The binder covers a patch of acyl-CoA thioesterase, from the Bacteroidota/Chlorobiota group, where largely hydrophobic strands lie beside polar loops and a helix near the end of the chain.

Target sequence: MAESTKTVAESRCEMSEIVLPNDTNSLGNLMGGRLLHWIDICASISSQRHAGSACVTVGVDEVDFKSAIRQGEIVILESQINRAFRTSMEVEINVWAENPREGTKRKCNRAFFTFVAIGPDSRPRPVPSLELLSDEEKERHDSAGRRRELRLSHSS

The binder is a nanobody of 119 residues, which starts as: QWQLVESGGGLVQAGGSLRLSCTASGFTGPILIFGWYRQTAGNEREWVAFILLDILKFYADSVKGRFTISRDNAKNTVYLQMNSLKPEDTAVYYCAAYVLDEDDIDGYWGQGTPVTVSS

Predicted complex (target, then binder):
Amino acid sequence: MAESTKTVAESRCEMSEIVLPNDTNSLGNLMGGRLLHWIDICASISSQRHAGSACVTVGVDEVDFKSAIRQGEIVILESQINRAFRTSMEVEINVWAENPREGTKRKCNRAFFTFVAIGPDSRPRPVPSLELLSDEEKERHDSAGRRRELRLSHSS
Amino acid sequence: QWQLVESGGGLVQAGGSLRLSCTASGFTGPILIFGWYRQTAGNEREWVAFILLDILKFYADSVKGRFTISRDNAKNTVYLQMNSLKPEDTAVYYCAAYVLDEDDIDGYWGQGTPVTVSS
């Protein structure tokens, strides 16, 4: 039904994590695998809030870091839905590192995850439509569509 | 018309090995998840192993260390190497794919290949 519509804001998720010694490599930098795990959790929450069901990651785009994140820094992750398709959604995740001792905060990267909503039988299921309330949301929505088109064209 | 064609099932004694294969054809878009689930008599289907993004491999806890999944993109084929088989591995094994096409992402299932592990 077209009445099953949700806003971008309803999907929003924020996580903060302190980088502990167990999260780092021998150089004291946050391990990429640990960061990806946190990103996946944050993005998964956004997808489940929109879909109202279990979701499975089916794609990842633009996972690139501008700087190393060090022990004792705070990782801030923010995610929300960019676009809902029929059974799938694109979630954008933005990542910052905060150094409270120096009073600095820097953008580390962003990532785009594609999730598919599934039922108990593991089959994909329809998701609610996405209501767009700003020019920024419309731009993110259009960009998500372009990324999907690229994925379709690469299958040839 | 799409197809998922499985092969490699059969009867094997406990401790033995089998290699399953599944060849995909006729899909109009990329296969995003390619892998295997299984179903034992009277039970729900269980994901066994799958490949995401042609590189990330996932395994059910019950098969870790014993089963290996791999994909040959040139042949559009996924393989499941099953070692150290146990009677509990007896099931019908289904090839499964989540495929992106013009009508977004949907799931596709093979007809299944029986595997029987005798004690």

All structures and binding outcomes here come from computation, and none has been measured. Numbering runs sequentially along each chain rather than following an antibody scheme, and residues belong to the binder unless assigned to the target.

At the start, Leu32 and Ile33 in the first binding loop (CDR1) and Leu52 in CDR2 gather around target Val58. In CDR3, Tyr98 and Ile105 cover target Val116, while Asp104 hydrogen-bonds to target Arg86, Thr87 and Ser88. This is the initial working design, meaning the best so far, from which each variant is made and against which it is judged.

## Variant 1

What do p.Thr28Lys, p.Leu100Arg and p.Glu102Asp do together?

Prediction: They are expected to reduce affinity greatly, so the working design stands. Leu100 rests against target Leu152 beforehand, while Thr28 and Glu102 only graze the same helix. The variant cannot be placed reliably on the target, leaving no new contacts to show which mutation is responsible.

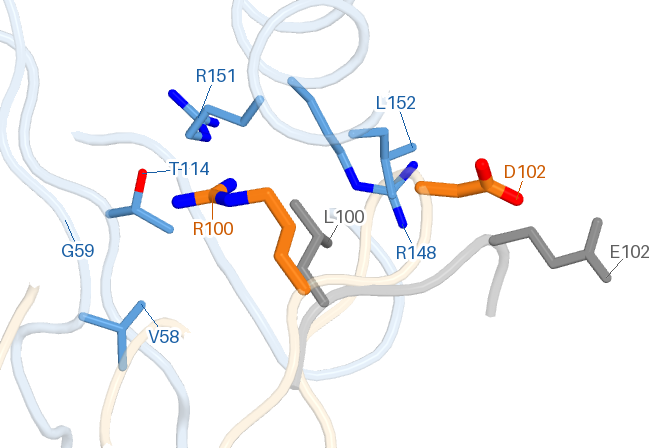
Mutations p.Leu100Arg and p.Glu102Asp are laid onto the earlier pose, with old side chains gray, new ones orange, and target residues including Arg148, Arg151 and Leu152 blue. In every panel, a dashed line is a polar contact in that particular model; some don't hold up in repeat predictions, and the text doesn't count them.

## Variant 2

How does the binder respond to p.Leu32Gly, p.Ile55Leu and p.Phe58Tyr?

Prediction: Predicted binding is improved, and this becomes the working design. Neither Ile55 nor Phe58 makes a lasting contact, but Leu55 meets target Leu36, and Tyr58, with its added hydroxyl, hydrogen-bonds to target Asp40 and Thr57. The unchanged Leu56 also settles against target Leu36 and Asp40.

Gly32 gives up most of the leucine's contact with target Val58, and Asp106 loses a salt bridge to target Arg86. The wider CDR2 footprint probably outweighs these losses, though no mutation is tested alone.

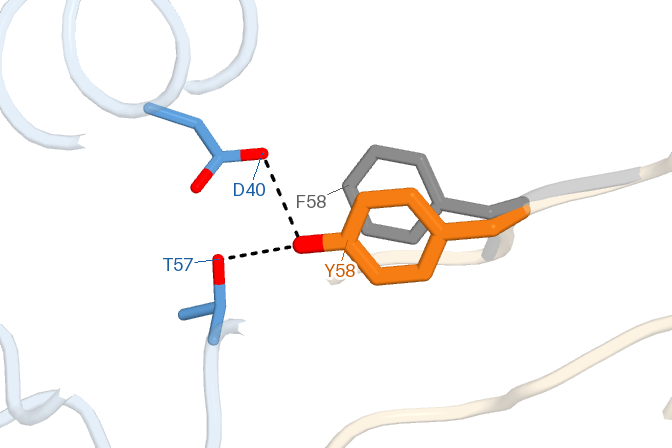
Mutation p.Phe58Tyr appears beside target Asp40 and Thr57, with the old binder laid onto the new pose.

## Variant 3

What follows from p.Leu52Val, p.Asp103Tyr and p.Ile105Glu?

Prediction: Predicted binding is much weaker, and the variant is dropped. The binder shifts: Val52 meets target Val56 and Val58 instead of spanning Thr57 to Gly59. Glu105 leaves target Val58 and Val116, and Tyr103 takes over those contacts. A carboxylate plausibly suits that greasy surface less well than isoleucine does.

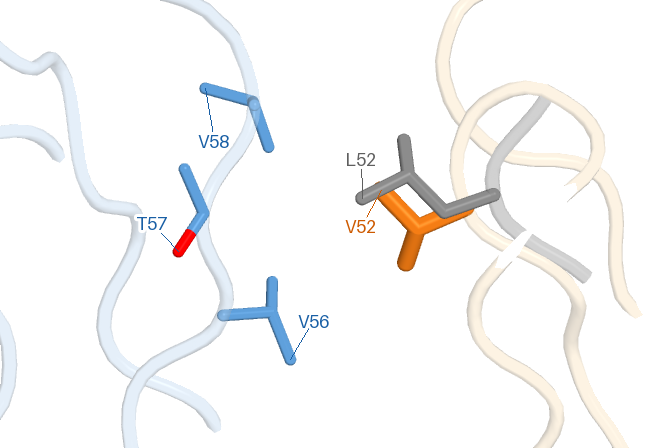
Mutation p.Leu52Val is shown in the new pose with target Val56, Thr57 and Val58.

## Variant 4

Where do p.Leu52Arg, p.Leu56Thr and p.Asp104Asn lead?

Prediction: Computed binding is sharply reduced, with no dependable pose, so the working design stays. Two leucines that supply nonpolar contact become polar or charged. Asn104 keeps aspartate's shape but loses its charge, which may weaken the hydrogen bonds to the target backbone from Arg86 to Ser88.

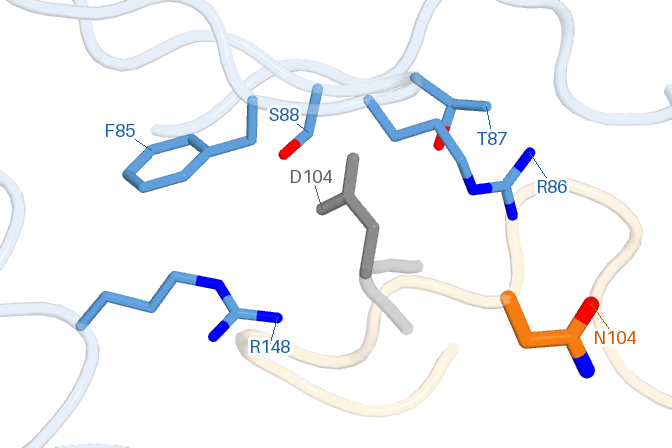
Mutation p.Asp104Asn is laid onto the earlier pose near target Arg86, Thr87 and Ser88.

## Variant 5

How do p.Gly29Ala, p.Tyr98Arg and p.Asp101Gly affect binding?

Prediction: A large loss of affinity is expected, and none is kept. In the working design, Tyr98 lies against target Val58, Ile118 and Pro124 and hydrogen-bonds to the backbone of target Ser122. Arginine may fit poorly in the ring's place, and Gly101 may loosen CDR3, but no trustworthy complex emerges to check either idea.

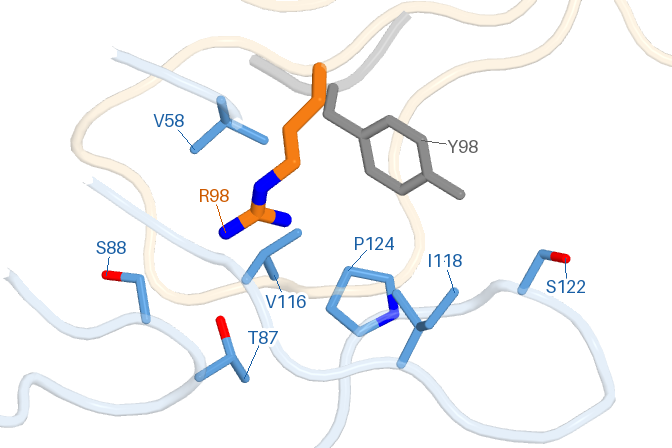
Mutation p.Tyr98Arg is laid onto the earlier pose among target Val58, Ile118, Ser122 and Pro124.

## Variant 6

What happens with p.Tyr58Phe, p.Tyr98His and p.Asp103Glu?

Prediction: Predicted binding is far weaker, and the working design is retained. Phe58 lacks the hydroxyl that bonds to target Asp40 and Thr57, and His98 offers a smaller, more polar ring where tyrosine covers target Ile118. Asp103 bonds through its backbone, so that mutation is harder to interpret, especially as the variant's position is uncertain.

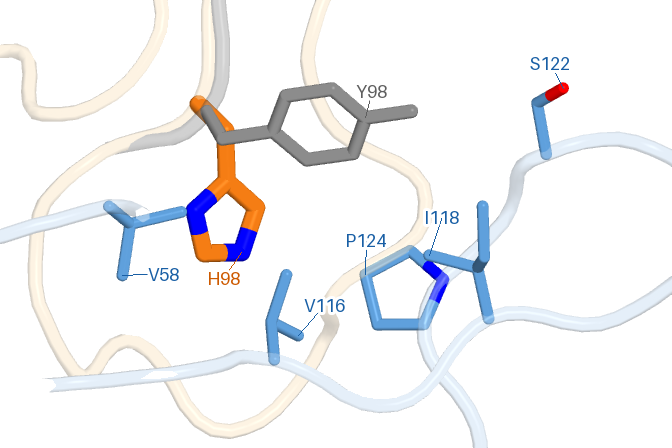
Mutation p.Tyr98His is overlaid on the earlier pose beside target Val58, Ile118 and Ser122.

## Variant 7

What is the effect of p.Gly32Ile, p.Leu56Tyr and p.Asp104Leu?

Prediction: The set is expected to reduce affinity severely and is discarded. No convincing pose is found. A leucine side chain cannot reproduce the hydrogen bonds of Asp104 to target Thr87 and Ser88, a likely cost, although added bulk at positions 32 and 56 could also contribute.

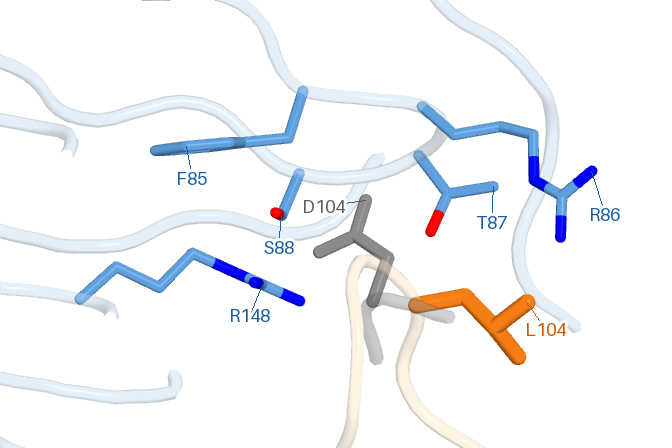
Mutation p.Asp104Leu is shown with target Arg86, Thr87, Ser88 and Arg148.

## Variant 8

How does the design fare with p.Gly29Arg and p.Gly107Met?

Prediction: Modelled binding is greatly reduced, so both glycines stay. Gly29 only brushes target Ser155, as Gly107 does target Pro124, and the variant has no reliable placement. These faint contacts do not explain so large a loss.

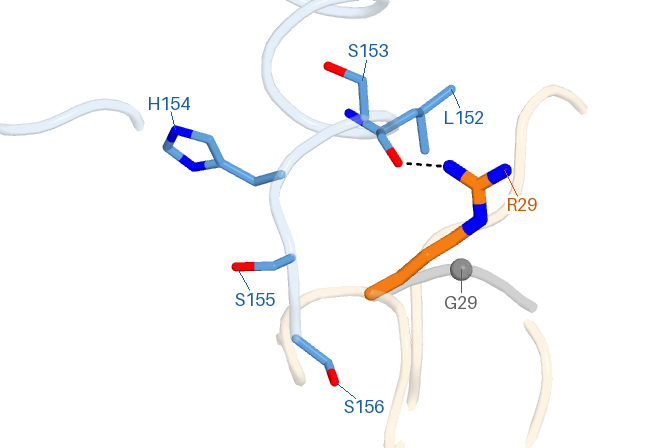
Mutation p.Gly29Arg appears near the target stretch from Leu152 to Ser156.

## Variant 9

What comes of pairing p.Leu56Asn with p.Asp104Gln?

Prediction: Predicted binding is much weaker, and the pair is set aside. Asn56 puts an amide where leucine leans on target Leu36. Gln104 is neutral and longer than aspartate, so it may match the target backbone around Thr87 poorly. Without a credible pose, both explanations remain inferences.

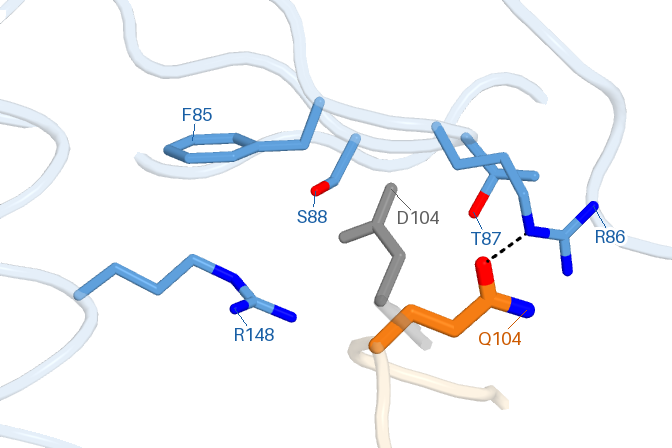
Mutation p.Asp104Gln is drawn beside target Arg86, Thr87 and Ser88.

## Variant 10

Do p.Gly32Thr and p.Leu55Met alter binding?

Prediction: They are expected to reduce affinity substantially, and neither is adopted. Beforehand, Gly32 hardly reaches target Val58 and Leu55 sits against target Leu36; afterward, the complex is unresolved. Size alone is a doubtful explanation at position 32, since the starting design accommodates leucine. Threonine's branching near the backbone or methionine's different shape might matter.

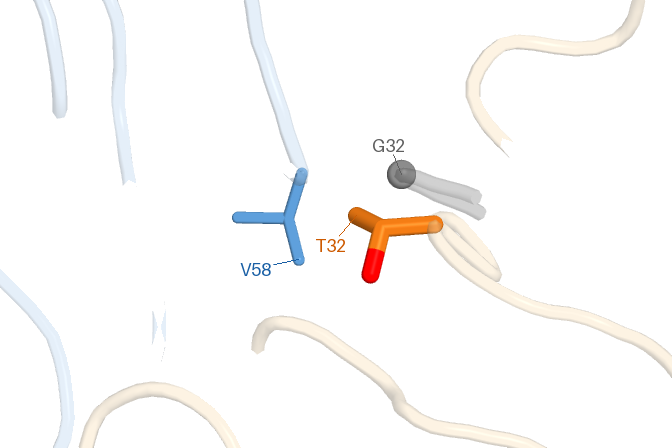
Mutation p.Gly32Thr is shown next to target Val58.

## Variant 11

What results from p.Tyr98Leu, p.Leu100Ile and p.Asp104Tyr?

Prediction: Computed binding is far weaker, and the working design holds. No clear pose survives these changes to CDR3. Leu98 lacks a hydroxyl for target Ser122, Ile100 reshapes a side chain touching target Arg151 and Leu152, and Tyr104 puts a bulky ring where a small carboxylate bonds to target Thr87 and Ser88. Any of these could contribute.

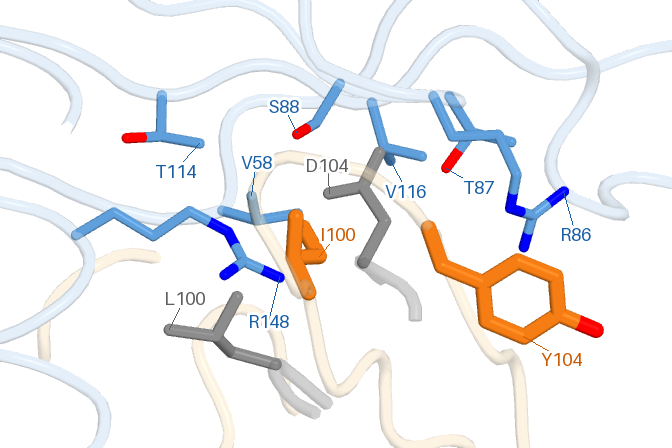
Mutations p.Asp104Tyr and p.Leu100Ile are laid onto the earlier pose near target Arg86, Thr87, Ser88 and Thr114.

## Variant 12

How do p.Leu52Asp, p.Asp101Asn and p.Asp106Leu play out?

Prediction: Predicted binding is strongly reduced, without a well-defined complex, and the mutations are dropped. Leu52 normally covers target Thr57, Val58 and Gly59, where burying a charge would probably be costly. Asp101 uses its backbone to bond to target Arg148, and Asp106 scarcely meets the target, making those positions less obvious suspects.

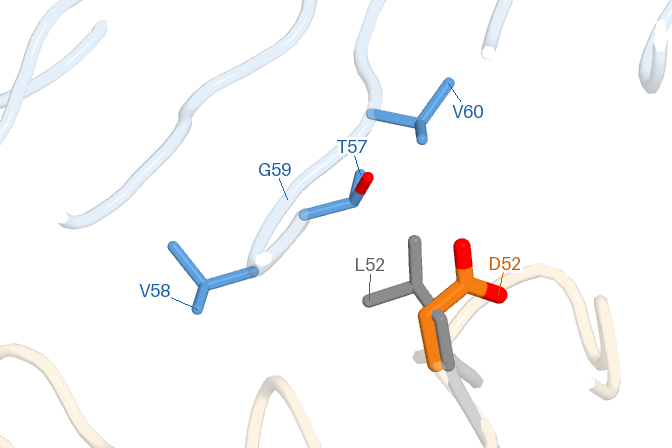
Mutation p.Leu52Asp is overlaid on the earlier pose along target Thr57 to Val60.

## Variant 13

What changes with p.Leu56Asn, p.Asp103Tyr and p.Ile105Asn?

Prediction: Expected affinity falls steeply, so variant 2 remains the working design. Amides replace the hydrocarbon of Leu56, against target Leu36, and of Ile105, against target Val58 and Val116. Lost hydrophobic contact is a reasonable guess, but the variant cannot be positioned with confidence, and Tyr103 may play a part.

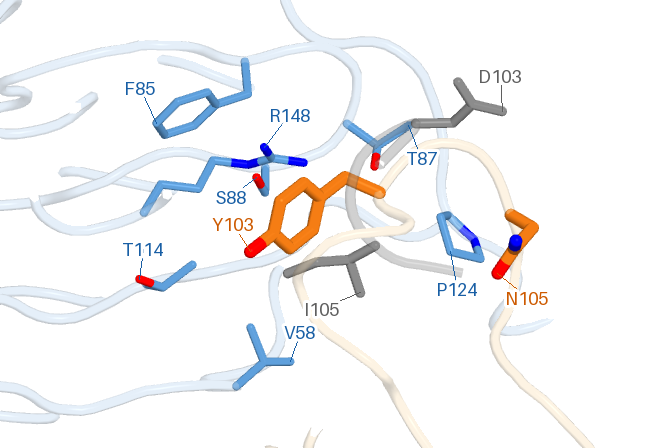
Mutations p.Ile105Asn and p.Asp103Tyr are laid onto the earlier pose near target Val58, Phe85, Thr87 and Ser88.

## Variant 14

Where do p.Thr28Lys, p.Ile33Leu and p.Leu100Arg take the design?

Prediction: They are expected to enhance affinity, and all three enter the working design. Whereas Leu100 touches target Arg151 and Leu152, Arg100 forms a salt bridge with target Asp61 and a hydrogen bond with target Thr114. These plausibly offset the nearby positive charge of target Arg151 and the loss of Tyr58's bond to target Thr57. Leu33 keeps the contacts with target Val56 and Val58, and Lys28 stays peripheral.

Variant 1 also contains Lys28 and Arg100, so its poor showing may reflect p.Glu102Asp or the other differences in CDR1 and CDR2. A combination that fares badly does not rule out each of its members.

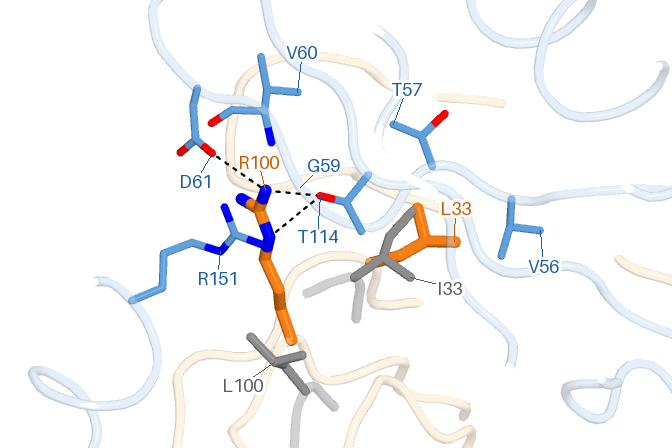
Mutations p.Leu100Arg and p.Ile33Leu appear with target Val56, Asp61, Thr114 and Arg151.

## Variant 15

What do p.Leu33Met, p.Arg100Asn and p.Gly107Met bring?

Prediction: Predicted binding is much weaker, and variant 14 is retained. The short, neutral Asn100 touches target Leu152 but loses the bonds to target Asp61 and Thr114, probably a significant cost. Met33 trades target Val58 for Thr57. Met107 reaches target Ser122 while Trp109 loses target Ser122 and Arg123, suggesting that the methionine displaces it.

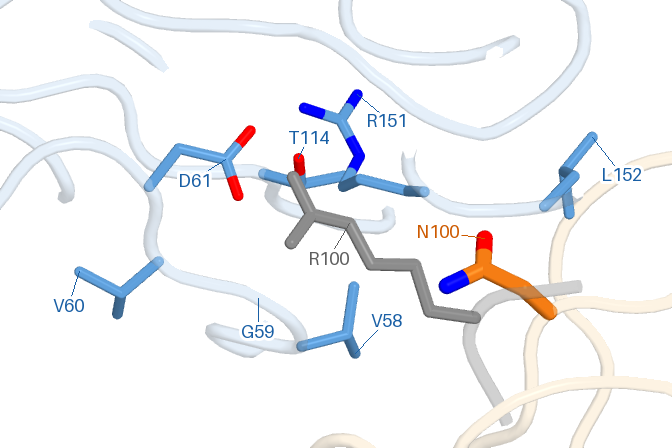
Mutation p.Arg100Asn is shown among target Asp61, Thr114, Arg151 and Leu152.

## Variant 16

How is binding affected by p.Leu33Lys, p.Leu52Tyr and p.Leu55Gln?

Prediction: Modelled binding is greatly reduced, so the leucines stay. Leu33 and Leu52 share target Val58, and Leu55 meets target Leu36. A charge, a larger ring and an amide may each disturb this nonpolar fit, though there is no reliable structure to tell their effects apart.

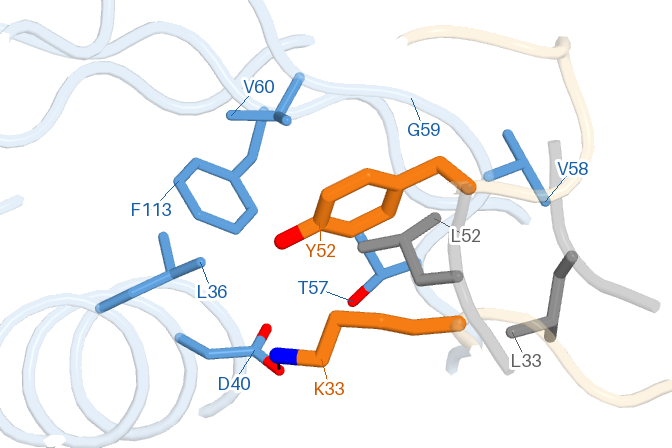
Mutations p.Leu52Tyr and p.Leu33Lys are drawn with target Leu36, Asp40 and Thr57 to Val60.

## Variant 17

What happens when p.Gly29Tyr accompanies p.Ile105Val?

Prediction: Predicted binding is stronger, and both join the working design. Tyr29 lays its ring against target Leu152 and Ser155, where glycine has no persistent contact. The smaller Val105 still covers target Val58 and Val116, though the backbone hydrogen bond to target Thr87 is lost. Elsewhere, Leu56 gains target His37, and the Glu102 backbone bonds to target Arg148. The new aromatic contact is a plausible source of the gain, but the two mutations are not tested separately.

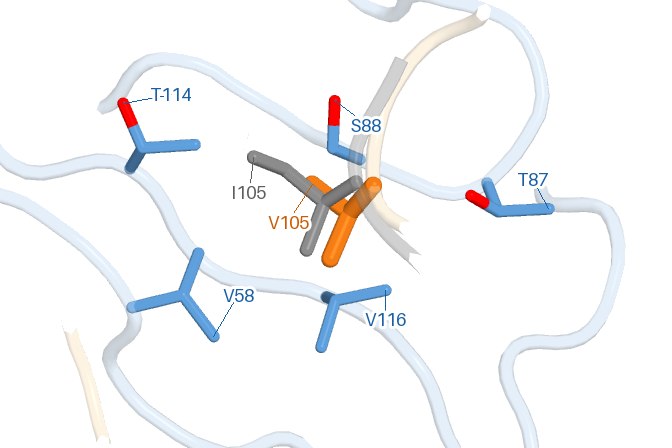
Mutation p.Ile105Val is shown with target Val58, Thr87 and Val116.

## The resulting design

Variant 17 is the best overall, with predicted binding far stronger than at the start. It carries p.Thr28Lys, p.Gly29Tyr, p.Leu32Gly, p.Ile33Leu, p.Ile55Leu, p.Phe58Tyr, p.Leu100Arg and p.Ile105Val.

Final sequence: QWQLVESGGGLVQAGGSLRLSCTASGFKYPIGLFGWYRQTAGNEREWVAFILLDLLKYYADSVKGRFTISRDNAKNTVYLQMNSLKPEDTAVYYCAAYVRDEDDVDGYWGQGTPVTVSS

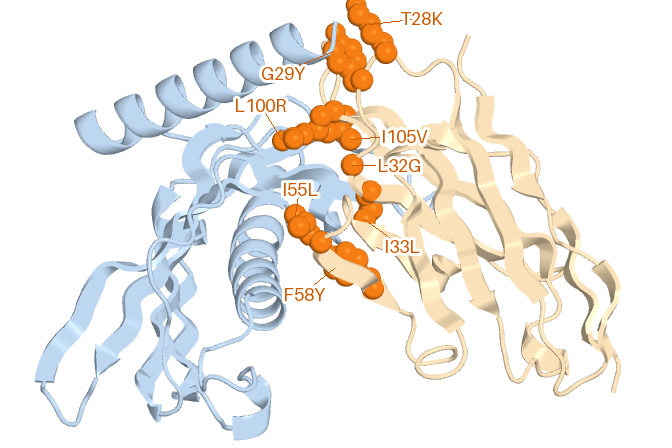
The whole final complex shows the target in pale blue and the binder in pale orange, with side chains that differ from the start as orange spheres.

## What this target wants

The predictions favor an aliphatic center, with Leu33, Leu52 and Val105 joining the ring of Tyr98 around target Val58. On one flank, Leu55 and Leu56 cover target Leu36. At other edges, Tyr29 meets target Leu152, and the framework residues Tyr37 and Trp109 meet target Ser122.

They also favor polar groups that have specific partners: a short carboxylate at position 104 for target Arg86 to Ser88, tyrosine hydroxyls at 58 and 98 for target Asp40 and Ser122 respectively, and a long, positive side chain at 100 for target Asp61.

The predictions disfavor combinations that put charges or amides at binder positions 33, 52, 55, 56 or 105, and every variant that replaces Leu52, Leu56, Tyr98, Asp104 or Gly107 fares much worse. Because mutations always arrive in groups, these preferences are inferred from combinations, and a residue may behave differently with different neighbors.